# Reviewing a minibinder for a DUF3224 protein

A tryptophan, set in a strand that runs from hydrophobic residues into acidic ones, was the landmark of this binding site. The target was a DUF3224 domain-containing protein from Hypocreales, possibly just one domain of it.

Target sequence: MAAHPSVSTYTSSATVISWDEDRSATQTPRLTPATVKMSLPDIKGSMTSYYAMAYLPAQSADETPGNARFTFSSIVEADDLGGRAGSFIVQGTGSFDAGRHAVEGEFVVVPGSATAGLAEWVRKDRGGGGSGRFKCDEKNPSKVVYTFEFVQ

Starting minibinder, 69 residues: GGRIRLDLDELDPDNPEDRSPENYRRGRYRLRFRDDDAPDGWRTRYLTEEEAATEAMRVLFRFPAAYAA

Folding the sequences together gives this model.
């Protein structure tokens, strides 16, 4: 039987369930930790993320303040990702454009982190095949959509 | 001031802490967030399921911009 590599793609909208960020630092540029939990209903799951938020100073008087770059590590739990249940860790980076109220980012699934029904998909002999991204919807910047991609 | 705190809860009519005279006929979700301009530092909004999907981000967009200025 010939094996064909394939990419399985799964999407979910994301709903912020909680956000806890300590912005008491007054230094510029500002680096703040944030803990964020999201619901991912299309995979019957959730995502708990630990961000390091790097807020950037405005580059000109006309620039909307609040632009940021960030890194994160997140635990994803799913009851229905392609019909399977389990958890895994992702790590990635992203950006927030304050003038457009737009967020986007990308991540990889940490090899070896998957559990239960997802372990076989993520834990490939050659280091797994999970990655993904998120961005705001074009019509509604308040809607964030996650895309998970697995090579099998 | 300087802390962002936001929580979204799905209301359970069987939980006494979730029963409230402010529950609207469509208010199955409660968004609670820090706002230094509020009398006790907190604001509460009751939301439909459709509103709950995006309202937290709308609130956060206002907060990050205000604090970054």
């Amino acid at each position: 039987m010939a094996a064909h590599p394939s990419v399985s793609t799964y999407t979910s909208s994301a709903t912020v369930i909680s956000w806890d960020e300590d912005r008491s630092a007054t230094q510029t540029p500002r680096l703040t930790p944030a803990t964020v939990k999201m619901s991912l209903p299309d995979i019957k799951g959730s995502m708990t993320s630990y961000y390091a938020m790097a807020y950037l100073p405005a580059q000109s008087a006309d620039e909307t303040p609040g632009n940021a770059r960030f890194t994160f590590s997140s635990i994803v739990e799913a009851d229905d990702l392609g019909g399977r249940a389990g958890s895994f860790i992702v790590q990635g980076t992203g950006s927030f454009d304050a003038g457009r109220h737009a967020v986007e980012g990308e991540f990889v699934v940490v090899p070896g982190s998957a559990t239960a029904g997802l372990a076989e998909w993520v834990r490939k002999d050659r280091g797994g095949g999970g990655s993904g991204r998120f961005k705001c919807d074009e019509k509604n910047p308040s809607k964030v959509v996650y895309t998970f991609e697995f090579v099998q | 001031g300087g802390r962002i705190r936001l929580d979204l809860d799905e209301l359970d009519p069987d939980n006494p802490e979730d029963r409230s005279p402010e529950n609207y006929r469509r208010g199955r979700y409660r968004l609670r967030f820090r706002d230094d301009d509020a009398p006790d530092g907190w604001r509460t909004r009751y939301l439909t399921e459709e509103e709950a999907a995006t309202e937290a981000m709308r609130v956060l967009f206002r907060f990050p911009a205000a604090y970054a200025a």

All structures and outcomes here are a model's predictions, plausible but never measured.

The binder's first strand paired with the target strand carrying that tryptophan, W19, through backbone hydrogen bonds to I17, W19 and E21. Its second helix laid M57 against target V16, L60 against W19, and F61 against F96 and H101. Each trial was compared with the parent sequence, the best design up to that point.

## Trial 1: R3→K and R58→W

One would expect this variant to bind far more weakly than the parent sequence. Binder R3 had formed a salt bridge with target D20, while R58, on the helix, had grazed target N140 and S142. Afterwards the binder could not be placed reliably. Lysine keeps the charge, so a bulky tryptophan beside a polar loop seemed the likelier culprit, though neither replacement was isolated. Both were dropped.

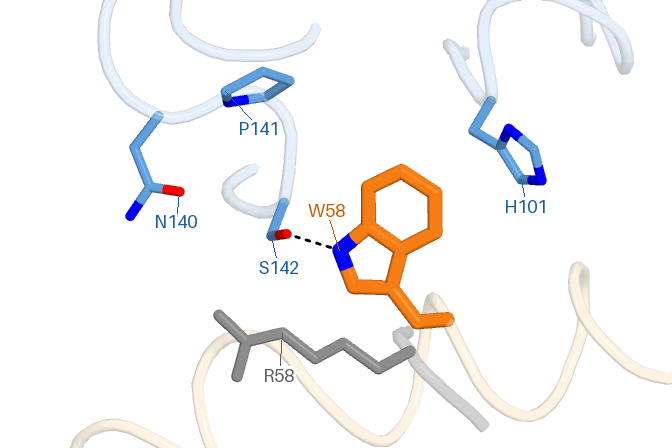
Binder R58→W near target H101, N140, P141 and S142, with the old side chain gray, the new one orange and target residues blue. Only one of the repeated predictions is pictured each time, with dashes for its possible hydrogen bonds; only those that persist from model to model count as bonds in the text.

## Trial 2: A56→L and R58→A

The interface after these replacements was predicted to be far less stable, and neither was kept. Binder A56 had rested against target V16, but the variant had no dependable pose. Leucine may have crowded that spot, although losing R58 was common to this trial and the previous one.

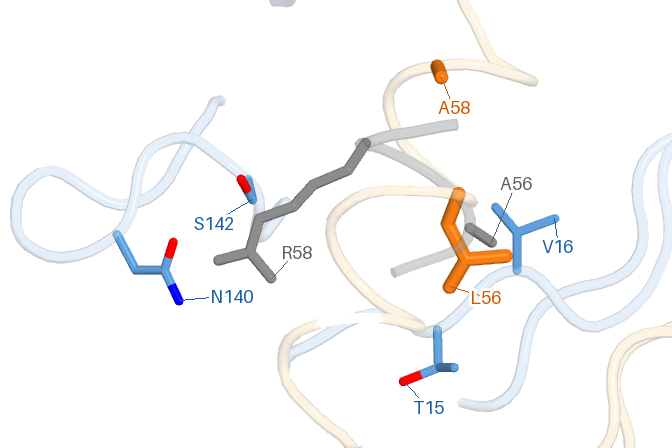
Binder A56→L and R58→A with target T15, V16, N140 and S142.

## Trial 3: A52→I and A56→N

If tested, this pair should come out about level with the parent sequence, which stayed in place. Binder residue 52 only brushed target T15 either way. N56 exchanged alanine's nonpolar contact with target V16 for a hydrogen bond to its backbone. Along the helix, M57 gained target F96 while T54 lost target S142 and K143, among other shifts that may have cancelled out.

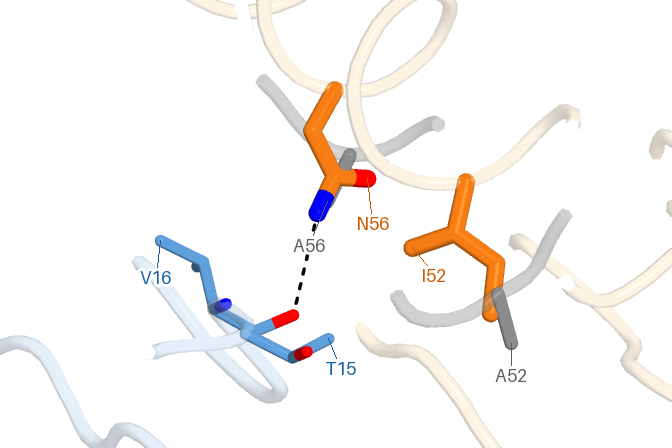
Binder A56→N and A52→I beside target T15 and V16.

## Trial 4: A53→R and L60→P

Checked in silico, this pair looked like a large downgrade and was discarded. Binder A53 had lain lightly against target A14 and T15, and L60 against W19; the variant found no convincing placement. Proline probably disrupted the helix while removing a hydrophobic contact, but the long arginine could also have contributed.

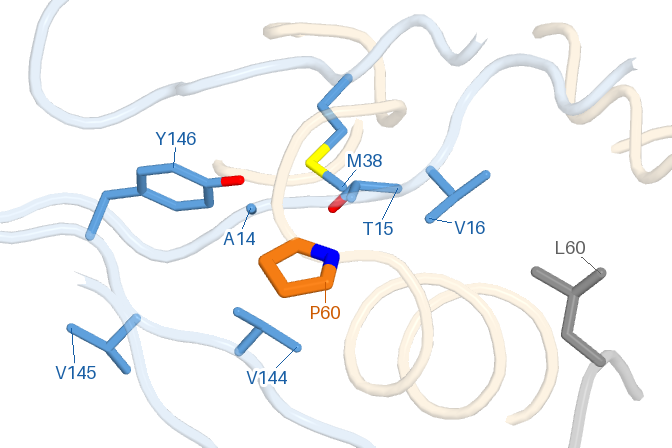
Binder L60→P, with the variant laid onto the earlier pose, and target residues including V16, M38 and V144.

## Trial 5: G2→E and I4→V

This variant was expected to bind about as tightly as the parent sequence and was not adopted. On the binder strand, V4 preserved isoleucine's contacts with target W19 and R23 and its backbone bond to E21. E2 kept the backbone bond to target R23 but lost the one to S24, which therefore seemed dispensable.

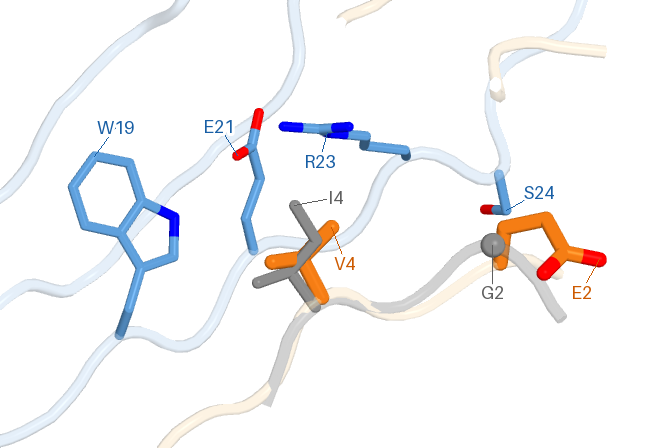
Binder I4→V and G2→E with target W19, E21, R23 and S24.

## Trial 6: S20→A and F63→M

The modelled interface was more stable after these replacements, and both entered the parent sequence. Binder residue 20, in a loop, had no persistent target contact in either form, and M63, on the helix, gave up phenylalanine's glancing touch on target R23. Binder I4 gained contact with target E21, but the contacts did not really explain the improvement.

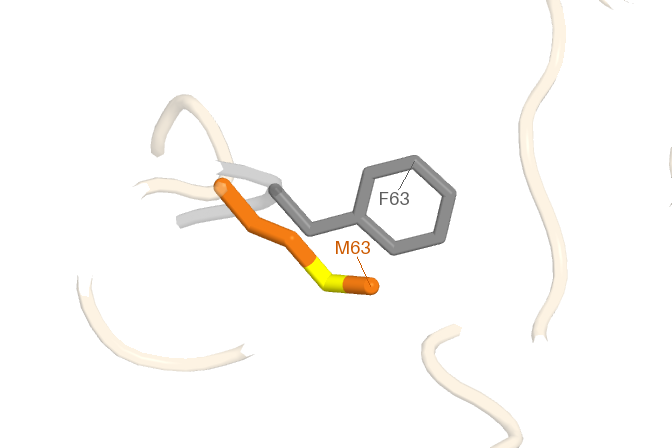
Binder F63→M, with no target residue near enough to draw.

## Trial 7: L6→M and L60→M

In a test, this variant should fall far behind the parent sequence, so both leucines stayed. On the strand, M6 kept the backbone bond to target W19 and added contacts with V16, S18 and W19. On the helix, M60 still met target W19 but lost V16. Flexible methionines may have fitted this hydrophobic patch less snugly than branched leucines, despite the added contacts.

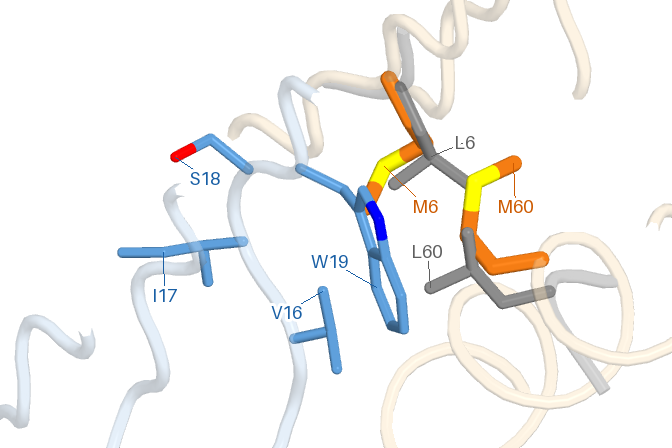
Binder L6→M and L60→M against target V16, I17, S18 and W19.

## Trial 8: L8→A and A53→K

By computation, this pair was a severe downgrade, and it was set aside. Binder L8 had both leaned on target I17 and hydrogen-bonded to its backbone, while the backbone of A53 had bonded to target T15. No reliable pose remained. Uncovering I17 or forcing a long, charged side chain in beside T15 could each have been responsible.

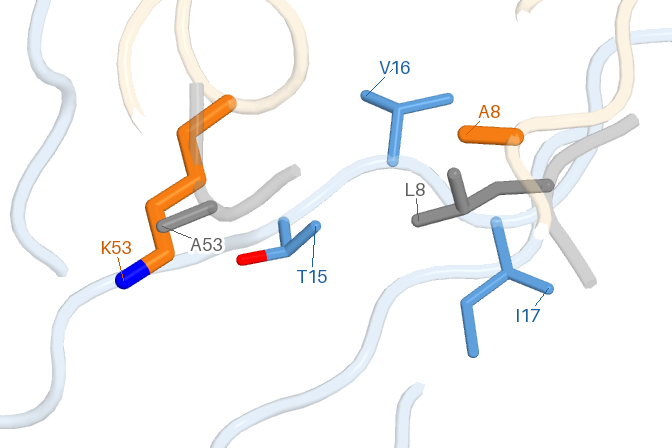
Binder L8→A and A53→K with target T15, V16 and I17.

## Trial 9: D7→Y

One would expect this variant to bind more tightly, and it became the parent sequence. On the binder strand, aspartate had scarcely reached target I17 and S18, whereas tyrosine lay against S18. The ring probably added useful surface across the paired strands, and tyrosine also suits a strand better than aspartate does. The gain came despite binder R5 losing contact with target D20.

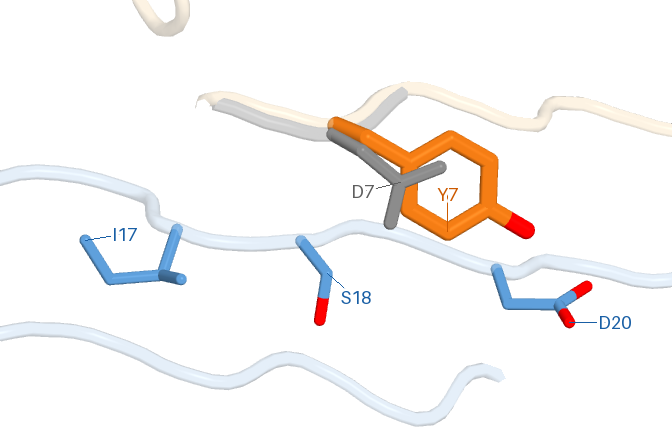
Binder D7→Y near target I17, S18 and D20.

## Trial 10: M57→A and Y67→W

The interface after these helix replacements was predicted to be about as stable as before, and neither was retained. A57 kept methionine's contact with target S142 but lost V16 and V144, and binder F61 lost target C136. W67 covered target Y55, L56 and P57 as tyrosine had. Either the methionine contributed little or the larger ring compensated.

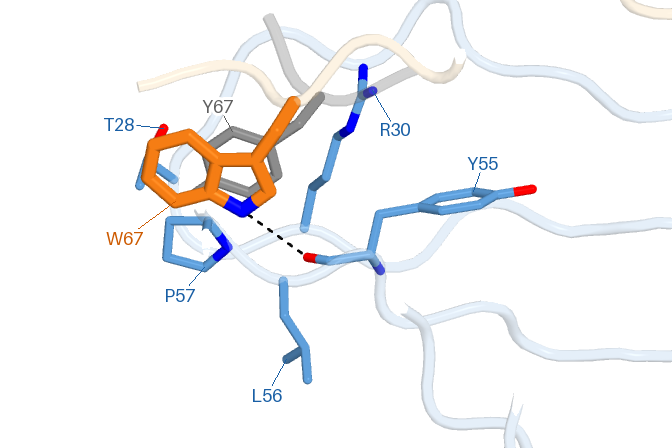
Binder Y67→W with target T28, R30, Y55, L56 and P57.

## Trial 11: L8→Y

If tested, this variant should finish far behind the parent sequence, which kept its leucine. L8 had held target I17 through both backbone and side chain; with tyrosine, the binder had no trustworthy placement. This single replacement suggested that a large, polar-tipped ring fitted poorly there. Together with trial 8, it pointed to a preference for a medium-sized aliphatic side chain.

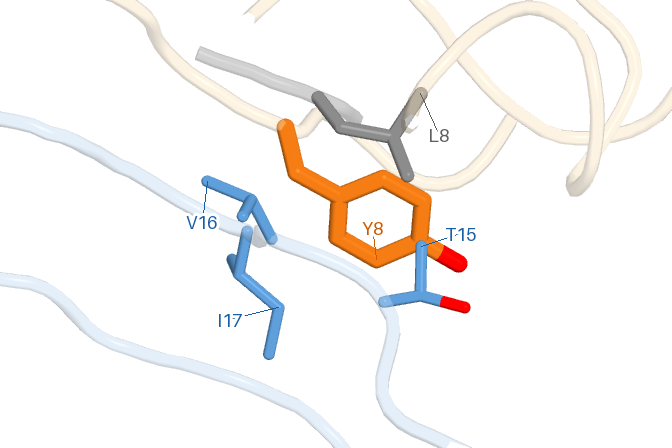
Binder L8→Y beside target T15, V16 and I17.

## Trial 12: A38→D and P64→M

In silico, this pair looked like an upgrade, and both replacements were carried forward. Binder residue 38, in a loop, made no lasting target contact before or after. P64 had offered a backbone hydrogen bond to target R23, whereas M64 nestled against target W19 and F96. Binder A65 also gained F96 and L6 gained V16, although I4 lost side-chain contact with W19 and E21. Methionine plausibly bridged the two aromatic rings and regularized the helix, but it was never tried alone.

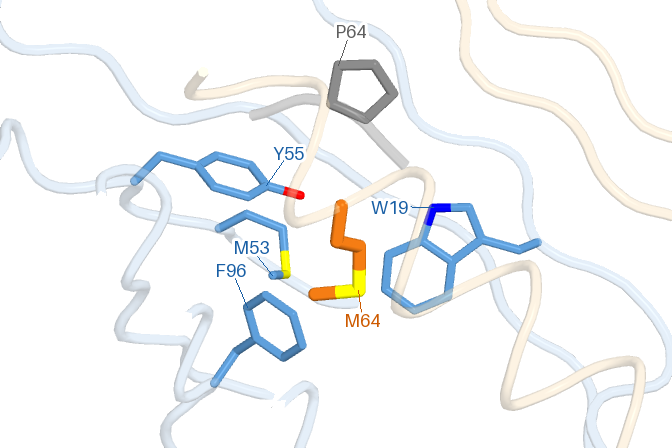
Binder P64→M, with the old binder laid onto the new pose, among target W19, M53, Y55 and F96.

## Trial 13: I4→M and A68→V

This variant was expected to bind about as well as the parent sequence, which remained unchanged. M4 kept the strand's backbone bond to target E21 and contact with R23, and reached W19 too. Near the helix end, V68 touched target P65 where alanine had touched G66. These peripheral adjustments seemed to offer no net benefit.

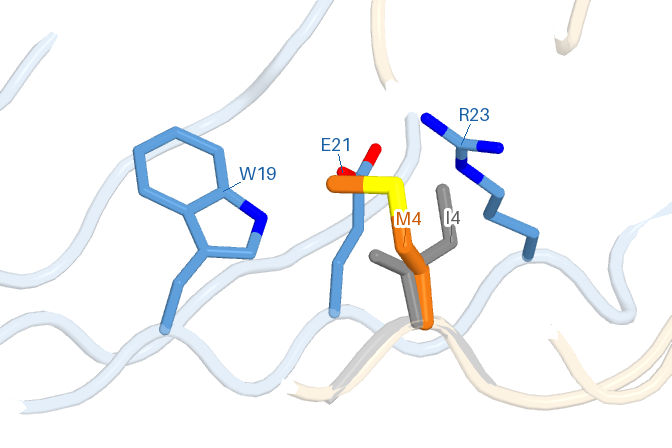
Binder I4→M with target W19, E21 and R23.

## Trial 14: I4→Q and A56→L

The computed interface was roughly as stable as before, and the pair was not kept. Q4 added a hydrogen bond to target W19 while retaining the E21 and R23 contacts. L56 pressed against target V16 and I17, where alanine had only skimmed V16. Losses elsewhere, including the bond from binder A53 to target T15, may have offset these gains. Leucine's acceptance here shifted suspicion in trial 2 toward R58→A, though the parent sequence differed.

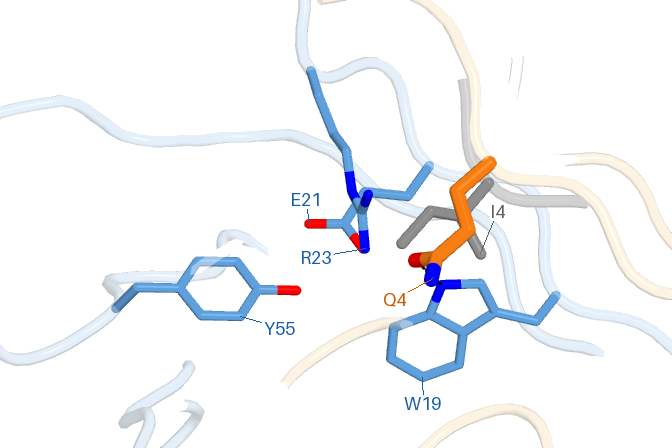
Binder I4→Q near target W19, E21, R23 and Y55.

## Trial 15: G2→A and A52→L

Put to a test, this variant should trail the parent sequence, so it was dropped. A2 preserved the backbone bond to target R23. Binder residue 52, previously just grazing target T15, now formed a backbone hydrogen bond to it while A53 lost its own, and R58 settled against target S142. The helix may have shifted unfavorably, though a cost from losing glycine's flexibility could not be excluded.

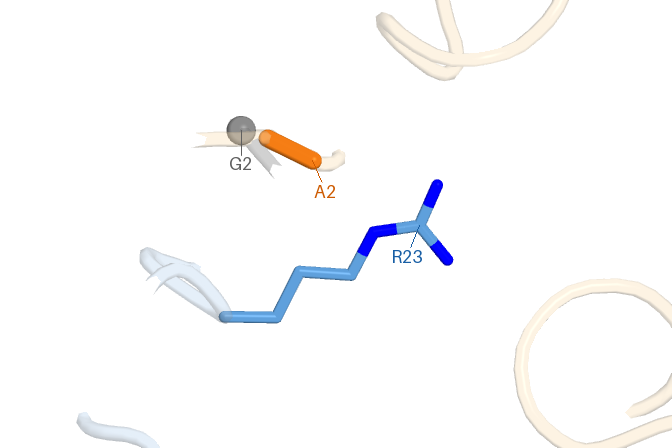
Binder G2→A beside target R23.

## Trial 16: L6→F and L60→T

Modelling showed this pair as a large downgrade, and it was rejected. F6 kept leucine's contacts and added side-chain contact with target W19. T60 still touched W19 but lost target V16, and binder T54 came away from target S142 and K143. As in trial 7, position 6 gained contact while position 60 lost V16. Crowding by phenylalanine and threonine's poor fit to a helix were both possible causes.

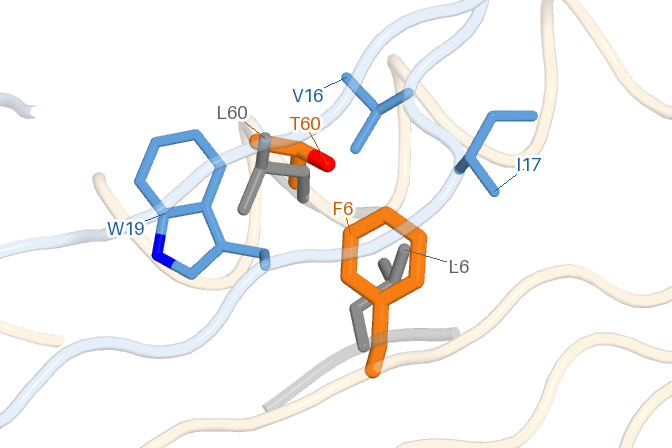
Binder L6→F and L60→T against target V16, I17 and W19.

## Trial 17: D9→E

One would expect this variant to bind about as tightly as the parent sequence, which was retained. Neither acidic side chain engaged the target consistently from this strand position, so the extra length probably mattered little.

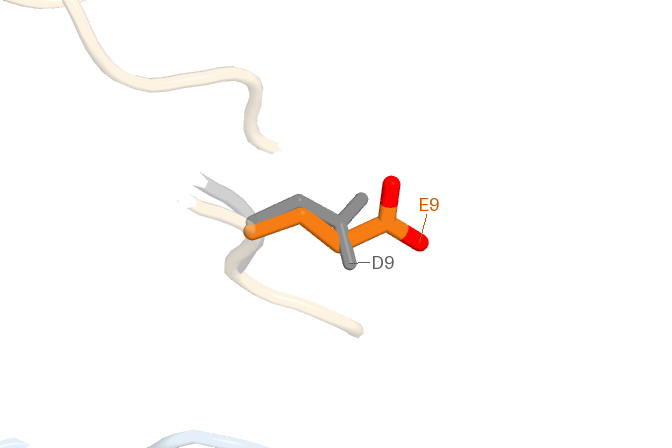
Binder D9→E, with no target residue close enough to show.

## The best design and what the target wants

The best design came from trial 12 and was predicted to be far better than the start. It carried D7→Y, S20→A, A38→D, F63→M and P64→M.

Final sequence: GGRIRLYLDELDPDNPEDRAPENYRRGRYRLRFRDDDDPDGWRTRYLTEEEAATEAMRVLFRMMAAYAA

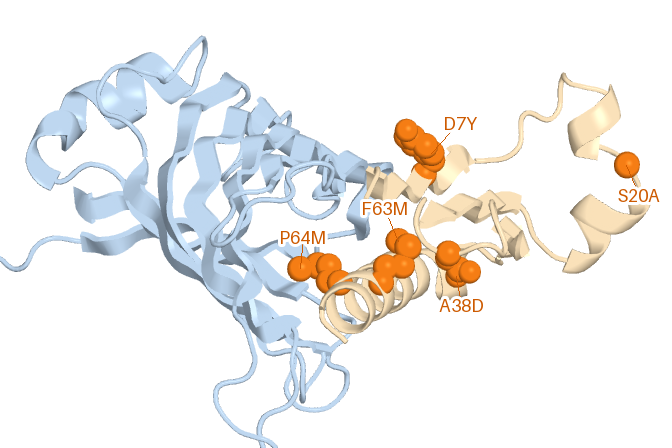
The final complex, with the target pale blue, the binder pale orange and side chains that differ from the start as orange spheres.

The predictions favored a binder strand paired along target I17 to R23 through the backbones of positions 2, 4, 6 and 8. Its clearest preferences were leucine at 8 against target I17 and tyrosine over aspartate at 7 against S18. Binder R3 formed salt bridges with target D20 and D22, while position 4 accepted valine, methionine or glutamine in paired trials.

On the helix, the favored arrangement put L60 across target V16 and W19, with the strand's L6 also on V16, and a flexible hydrophobic M64 against W19 and F96. Binder F61, never varied, occupied a pocket of target F96, H101, V103, C136 and V144, and an aromatic residue at 67 met target Y55. Binder positions 56 and 57 appeared more forgiving.

The predictions argued against tyrosine at binder position 8 and against replacing L6 and L60 together. Less certainly, because each came with another replacement, they disfavored alanine at 8, proline at 60, long basic residues at 53 and the loss of R58. Added contacts alone did not reliably improve predicted binding.